# Editing a minibinder against a DUF2283 protein

The target is a bacterial DUF2283 domain-containing protein.

Target sequence: MKVKYDKEQDIVYVSFSDEPVYESDEEKPGMILDYSASGRIVGIEMLKASEQLENPSKVEYEIA

Starting binder sequence: GPKGPSAERREAFEQGPKGDLSPLEFLVVLAPVMQTLANNYANEDPALARDLREAVADMIEEARRSDDNAAVLARYMQRFFDILQRYLRQ

Structure prediction before any mutation:
């Protein structure tokens, strides 16, 4: 399981498994759900993450 | 072909240069991602949105109490996975 933020592309990747992505669904703009051939969730891709995220600094303050 | 932009970006993510994020840094990114996903489904699937929001709140609370952010991250990645599997595709 992995989480990464790519600052250059402004994309957050959340990966739940190493299975290959068979189908991707961007039903909500900028939020892509990735599925394996068996229909299991493989990951999430948030495009334009800095524009979509709600107060990430607040979360950092609450945890730290 | 079967490889769309998402698959190409995912390949770049797997093979590109990266610094390892600490478990705390992953938690800081994961919480708002899941909150945004919950907001996206709030009208269409309120039960999904509620379960995601509860998991985010619980994750933040456990991270504040725990010295082991890696364990919190692993537990809540599994909980988010289970929630999404339950509601989105079966």
């Amino acid at each position: 399981m992995k989480v990464k933020y790519d600052k250059e592309q402004d994309i957050v990747y959340v990966s739940f498994s190493d299975e290959p992505v068979y189908e991707s669904d961007e039903e909500k703009p900028g939020m892509i759900l990735d599925y394996s051939a068996s229909g299991r969730i493989v990951g999430i891709e948030m495009l334009k993450a800095s524009e979509q995220l709600e107060n990430p600094s607040k979360v950092e303050y609450e945890i730290a | 072909g079967p490889k769309g932009p998402s698959a190409e970006r995912r390949e770049a993510f797997e093979q590109g240069p990266k610094g390892d994020l600490s478990p705390l840094e992953f938690l800081v990114v994961l919480a708002p991602v899941m909150q945004t996903l919950a907001n996206n489904y709030a009208n269409e699937d309120p039960a999904l949105a509620r379960d995601l929001r509860e998991a985010v709140a619980d994750m933040i609370e456990e991270a504040r109490r725990s010295d082991d952010n890696a364990a919190v991250l692993a537990r809540y990645m599994q909980r988010f996975f289970d929630i999404l599997q339950r509601y989105l595709r079966q």

All structures and binding effects described here come from computation rather than measurement.

1. The first mutant carries Q78E in binder helix 4, where glutamine only grazes target M1. The model suggests that this edit leaves affinity about where it was. Glutamate rests against target M1, but its similar size and added charge apparently offer no advantage. The starting design remains the parent sequence, meaning the best design so far, on which each new mutant is built.

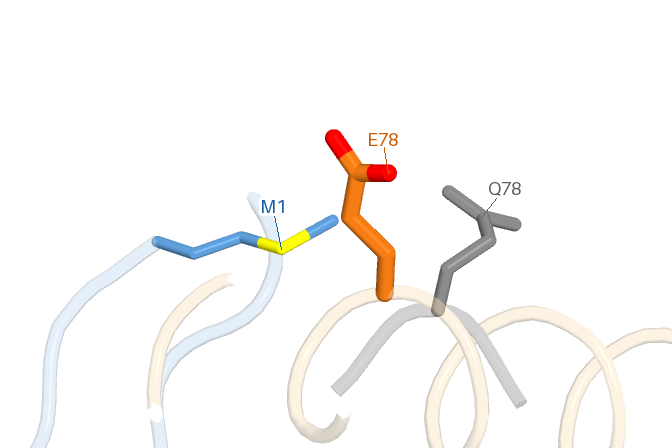
Q78E beside target M1, with the old side chain in gray, the new one in orange and the target in blue. Throughout, dashed lines are the polar contacts of just the one model drawn; a bond that most other predictions lack is treated as absent in the text.

2. F81S replaces a helix 4 phenylalanine that lies against target F16 and I41. This mutant is expected to bind more avidly than the parent sequence. Serine still touches target F16, while binder Q78 meets target M1 and binder Q90 gains contact with target Y35 and a backbone hydrogen bond to target G39. Removing the ring may let the end of the binder settle closer. F81S is carried forward.

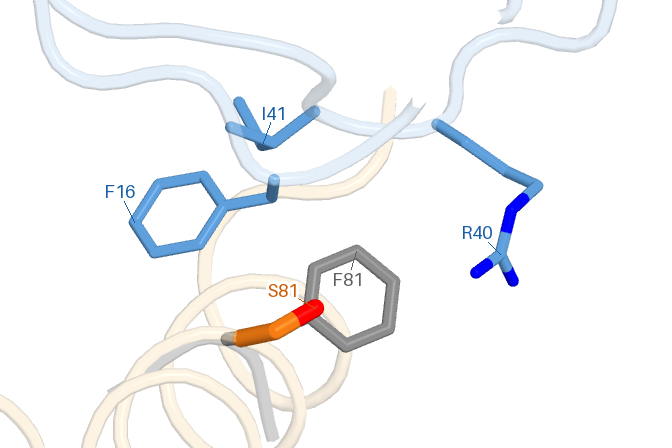
F81S with target F16, R40 and I41.

3. L84F enlarges a helix 4 leucine seated among target F16, I41 and I44. Grafting it onto the parent sequence loosens the predicted grip. The ring touches the same residues, but binder M77 loses target V14 and binder F80 loses target F16, suggesting that the extra bulk displaces its neighbors. Leucine stays.

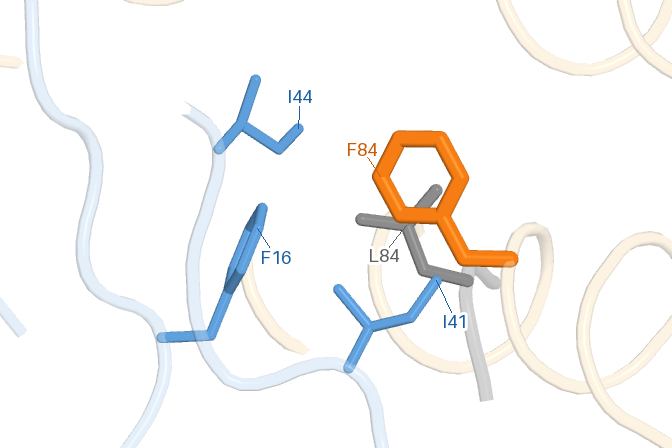
L84F among target F16, I41 and I44.

4. M34I alters a helix 2 methionine that reaches target F16 and I44. For this mutant, the prediction is about equal binding. The shorter, branched isoleucine only brushes target I44, so the full reach of methionine seems dispensable. The edit is not kept.

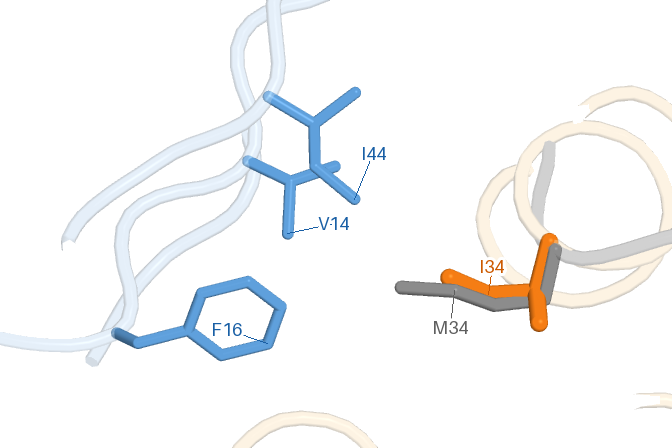
M34I near target V14, F16 and I44.

5. K18D, M77K and Q90S are made together. Loop residue K18 touches target D6, M77 in helix 4 covers target M1, V3, V14 and F16, and terminal Q90 meets target Y35 and G39. After these edits, the predicted affinity is lower. D18 and S90 have no stable partners, and K77 retains only target M1 and F16. Placing a charge on a hydrophobic patch is a plausible cost, although the other lost contacts may also matter. The parent sequence stands.

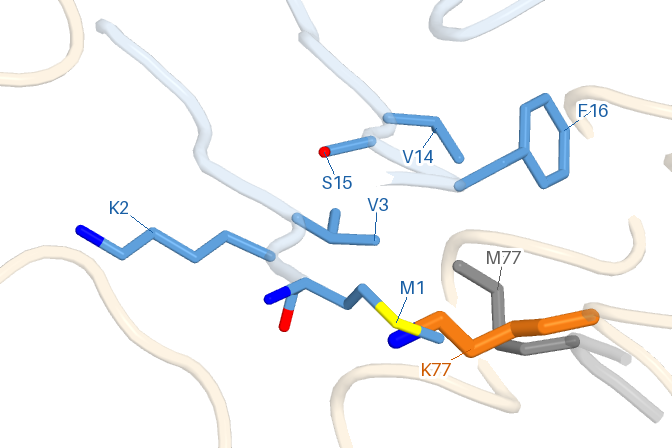
M77K with target M1, V3, V14 and F16.

6. F26Q replaces a helix 2 phenylalanine that leans on target V3. The model suggests that this edit leaves affinity far higher than before. Glutamine preserves the contact and adds a hydrogen bond to the backbone of target V3, while binder G16 and K18 gain backbone hydrogen bonds with target K4. The amide probably satisfies an exposed polar group on the target strand, which a phenyl ring cannot do. F26Q joins the parent sequence.

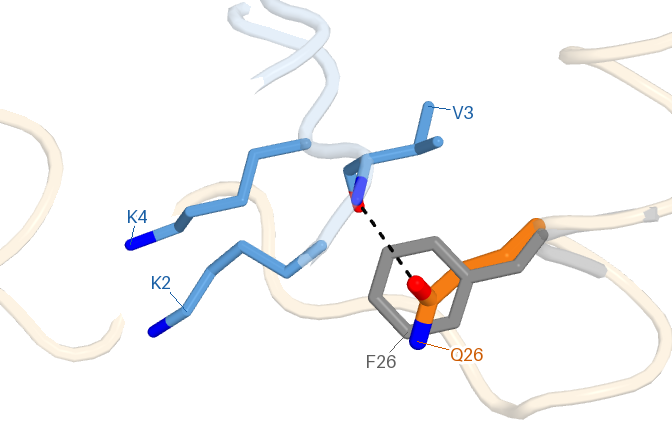
F26Q beside target K2, V3 and K4.

7. A7I in helix 1 accompanies Q26Y and P32M in helix 2. A7 touches target V21, Q26 bonds to the backbone of target V3, and P32 rests on target L53. The mutant is expected to bind far less avidly than the parent sequence. I7 keeps its partner, Y26 keeps the hydrogen bond and adds target K4, and M32 spreads along target L53 to P56. Binder K18, however, loses its bond to target K4. Larger side chains may disturb the fit, but the contacts do not explain so large a loss or single out an edit. None is kept.

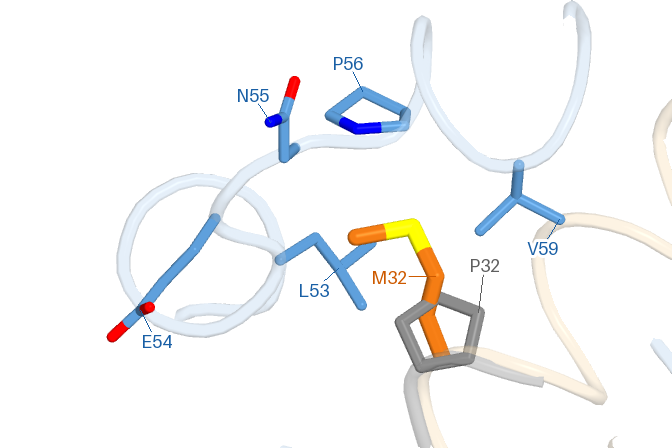
P32M with target L53, E54, N55, P56 and V59.

8. R64K changes a helix 3 arginine that donates a hydrogen bond to the backbone of target E62. Grafting it onto the parent sequence leaves the modelled grip essentially unchanged. Lysine lies against target E62 and I63, and binder I60 also meets target I63, so packing may offset the missing bond. Arginine is retained.

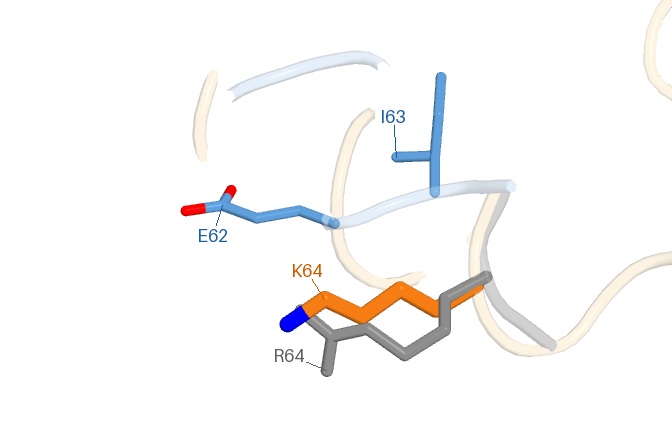
R64K beside target E62 and I63.

9. G16W replaces a loop glycine that makes a backbone hydrogen bond with target K4. Here the computed binding is about the same. Tryptophan contacts target Y5, but binder residues 16, 18 and 19 lose their backbone bonds with target K4 and Y5. The trade appears roughly even, and glycine stays.

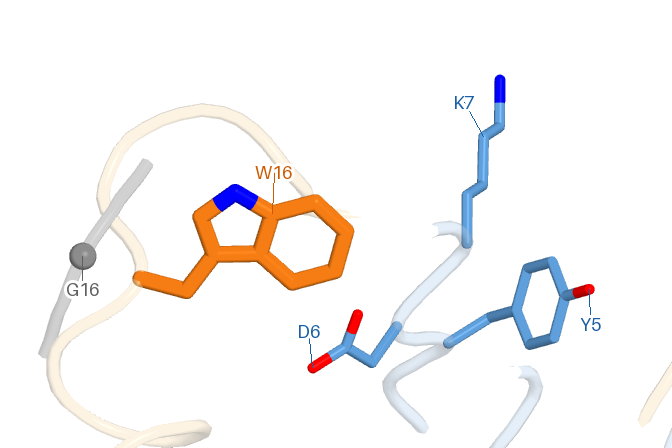
G16W near target Y5, D6 and K7.

10. L21Q in a loop is combined with T36I and E44D in helix 2. L21 lies along target V3, K4 and Y5, T36 touches target M31 and M46, and E44 forms a salt bridge with target K28 near the like-charged target E27. After these edits, predicted affinity is much the same. Q21 bonds to the backbone of target Y5, I36 adds target Q52, and D44 preserves the salt bridge. Each may be an adequate substitute, or their effects may cancel. The parent sequence is unchanged.

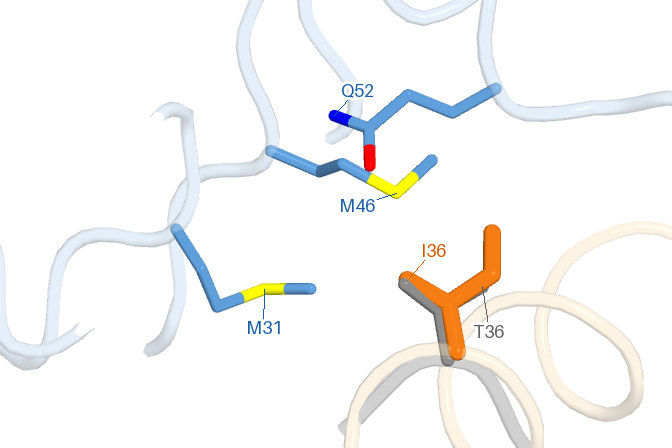
T36I with target M31, M46 and Q52.

11. L88F enlarges a helix 4 leucine that touches target I41. The model suggests that affinity stays about where it was. Phenylalanine reaches target L33 as well as I41, so this site seems to have more room for a ring than binder position 84, without rewarding it. Leucine is retained.

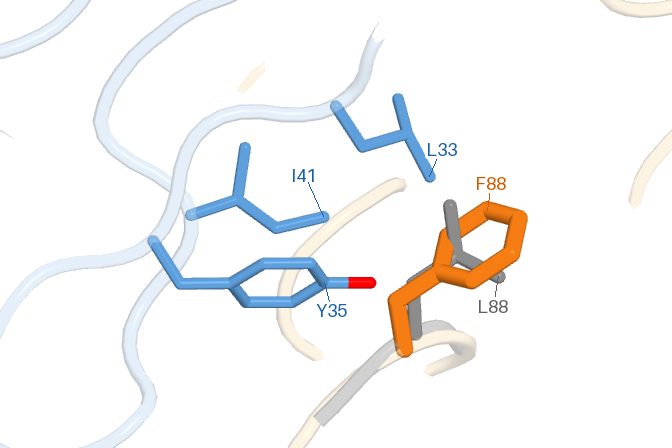
L88F among target L33, Y35 and I41.

12. The next mutant combines F13N, Q35Y and F80Y. F13 in helix 1 contacts target K4, Y5, D6 and Y13, Q35 in helix 2 has no stable partner, and F80 in helix 4 touches target F16. The mutant is expected to bind about as avidly as the parent sequence. Y80 still meets target F16, while neither N13 nor Y35 holds a lasting contact. The contacts do not explain why losing the F13 ring is tolerated. The edits are set aside.

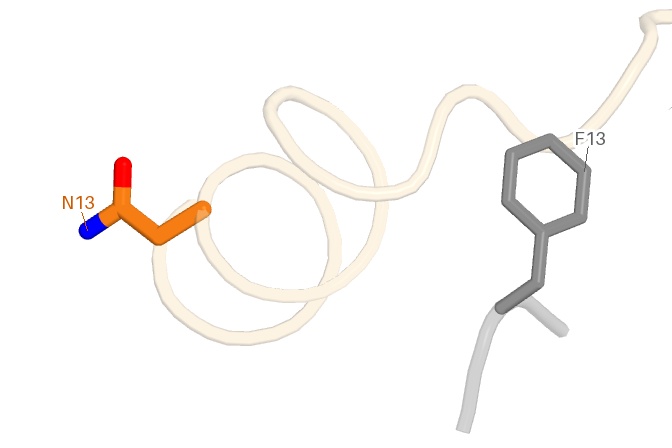
F13N, with the old binder overlaid on the new pose and no target residue near enough to draw.

13. L37V, N69K and R89A are tested together. L37 in helix 2 touches target M31, N69 in helix 4 has no stable partner, and R89 in the tail grazes target G39 and R40. Grafting them onto the parent sequence improves its predicted grip. V37 keeps target M31, A89 remains peripheral, and K69 bonds to the backbone of target I63. Binder L24, L27 and V28 also gain contacts with target I63 or A64. Better anchoring of the target's C terminus is a likely explanation, though no edit is tested alone. All three are carried forward.

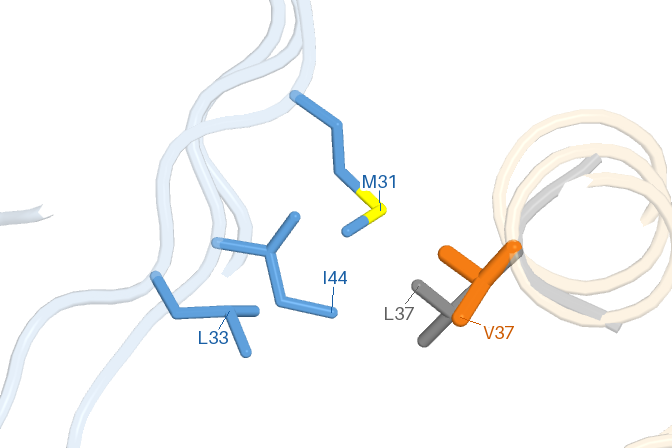
L37V with target M31, L33 and I44.

14. F13L, N40W and M77R alter helices 1, 2 and 4. F13 touches target K4 and Y13, N40 touches target K28 and M31, and M77 spans target M1, K2, V3, V14 and F16. For this mutant, the prediction is weaker binding. L13 keeps target Y13, and W40 adds target M46 and Q52. R77 bonds to the backbone of target S15 but gives up target M1, V3 and V14. As in mutant 5, a charge at position 77 is suspect, although the accompanying edits prevent a firm assignment. The parent sequence stands.

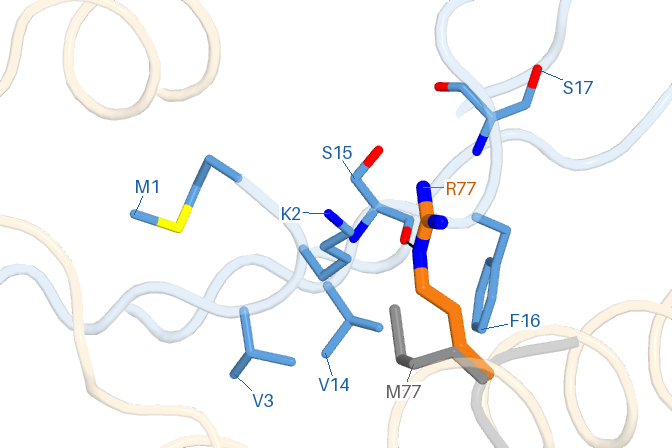
M77R with target M1 to V3 and V14 to S17.

15. S6A removes a helix 1 hydroxyl that bonds to target S24. After this edit, the computed affinity is about the same. Alanine only skims target I32 and E45. The hydrogen bond probably contributes little, perhaps because water can replace it. Serine stays.

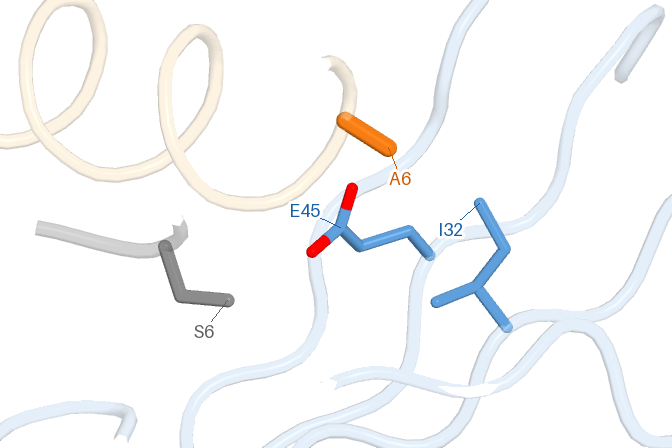
S6A near target I32 and E45, with the old binder overlaid on the new pose.

16. E44S, I60K and L88Y fall in helices 2, 3 and 4. E44 pairs with target K28, I60 lightly brushes target E62 and I63, and L88 rests on target I41. The model suggests that these edits leave affinity lower than before. S44 loses the salt bridge, K60 forms one with target E62, and Y88 keeps target I41, while binder Q90 loses its bond to target G39. Since E44D and L88F were tolerated, the missing charge or the tyrosine hydroxyl may be responsible, but I60K cannot be excluded. None is kept.

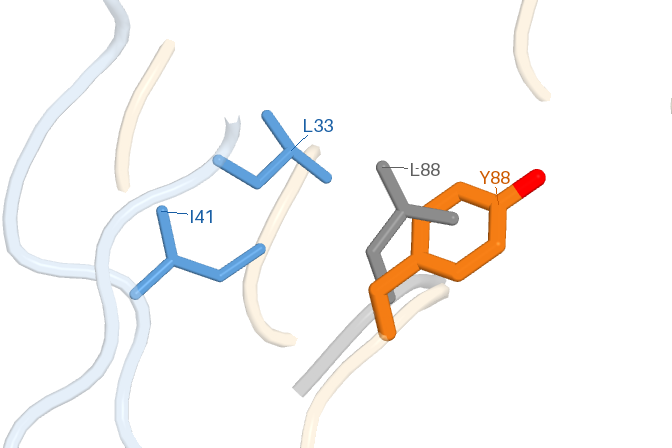
L88Y beside target L33 and I41.

17. F13M in helix 1 joins V37I and N40M in helix 2. F13 contacts target K4 and Y13, V37 contacts target M31, and N40 contacts target K28 and M31. The mutant is expected to bind about as avidly as the parent sequence. All these contacts survive, with M13 adding target D6 and I37 adding target M46. Binder L30, V33 and M34 lose some hydrophobic packing, which may cancel the gains. The parent sequence is retained.

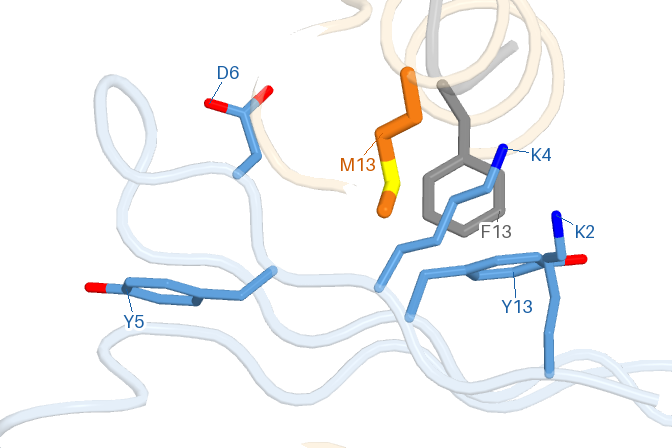
F13M with target K2, K4, Y5, D6 and Y13.

18. S6L puts a hydrophobic residue in place of the helix 1 serine bonded to target S24. Grafting it onto the parent sequence leaves the predicted grip about unchanged. Leucine trades the hydrogen bond for contact with target I32. Together with S6A, this suggests a permissive position. The edit is not adopted.

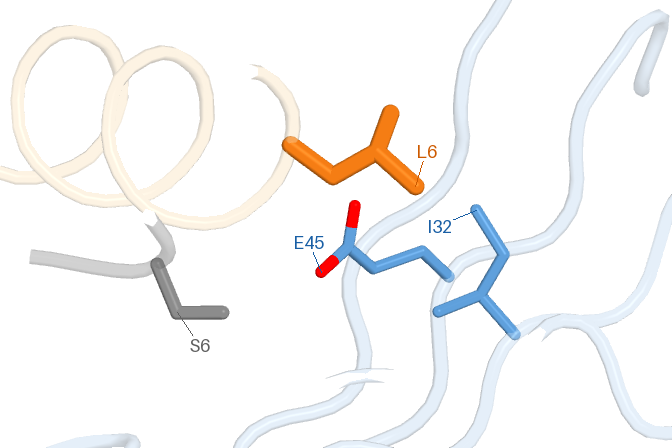
S6L near target I32 and E45, with the old binder overlaid on the new pose.

The best design overall is mutant 13, which carries F26Q, L37V, N69K, F81S and R89A and is predicted to bind far better than the start.

Final binder sequence: GPKGPSAERREAFEQGPKGDLSPLEQLVVLAPVMQTVANNYANEDPALARDLREAVADMIEEARRSDDKAAVLARYMQRFSDILQRYLAQ

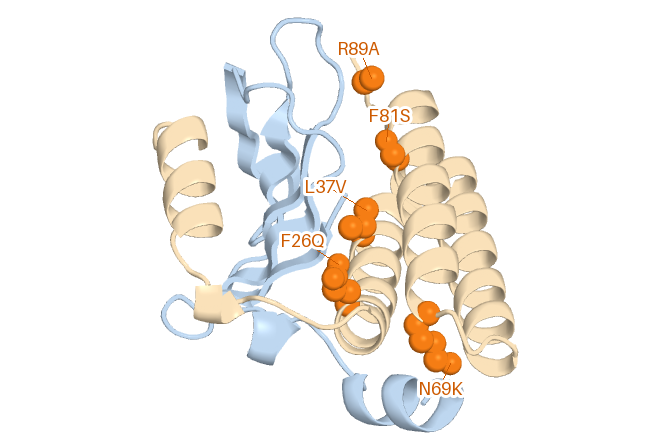
The final complex, with the target in pale blue, the binder in pale orange and the side chains that differ from the start as orange spheres.

The predictions favor a binder that covers the target's hydrophobic strands with nonpolar side chains and meets its exposed backbone with polar ones. In helix 2, binder V29, L30, V33, M34 and V37 cover target V3, V12, V14, F16, M31, I44 and M46, while binder L24, L27 and V28 hold target I63. Helix 4 extends the packing through M77, F80, L84 and L88.

The clearest predicted preferences are glutamine at binder position 26, bonding to the backbone of target V3, a small serine at 81 and leucine at 84. Phenylalanine is less favorable at all three. Grouped edits give more tentative support to uncharged methionine at 77, an acidic residue at 44 facing target K28, and lysine at 69 together with V37 and A89. Binder positions 6 and 13 appear to accept varied side chains. The predictions favor avoiding positive charge at 77 and the combined enlargement of positions 7, 26 and 32, and they give little reason to add bulk simply to touch more of the target.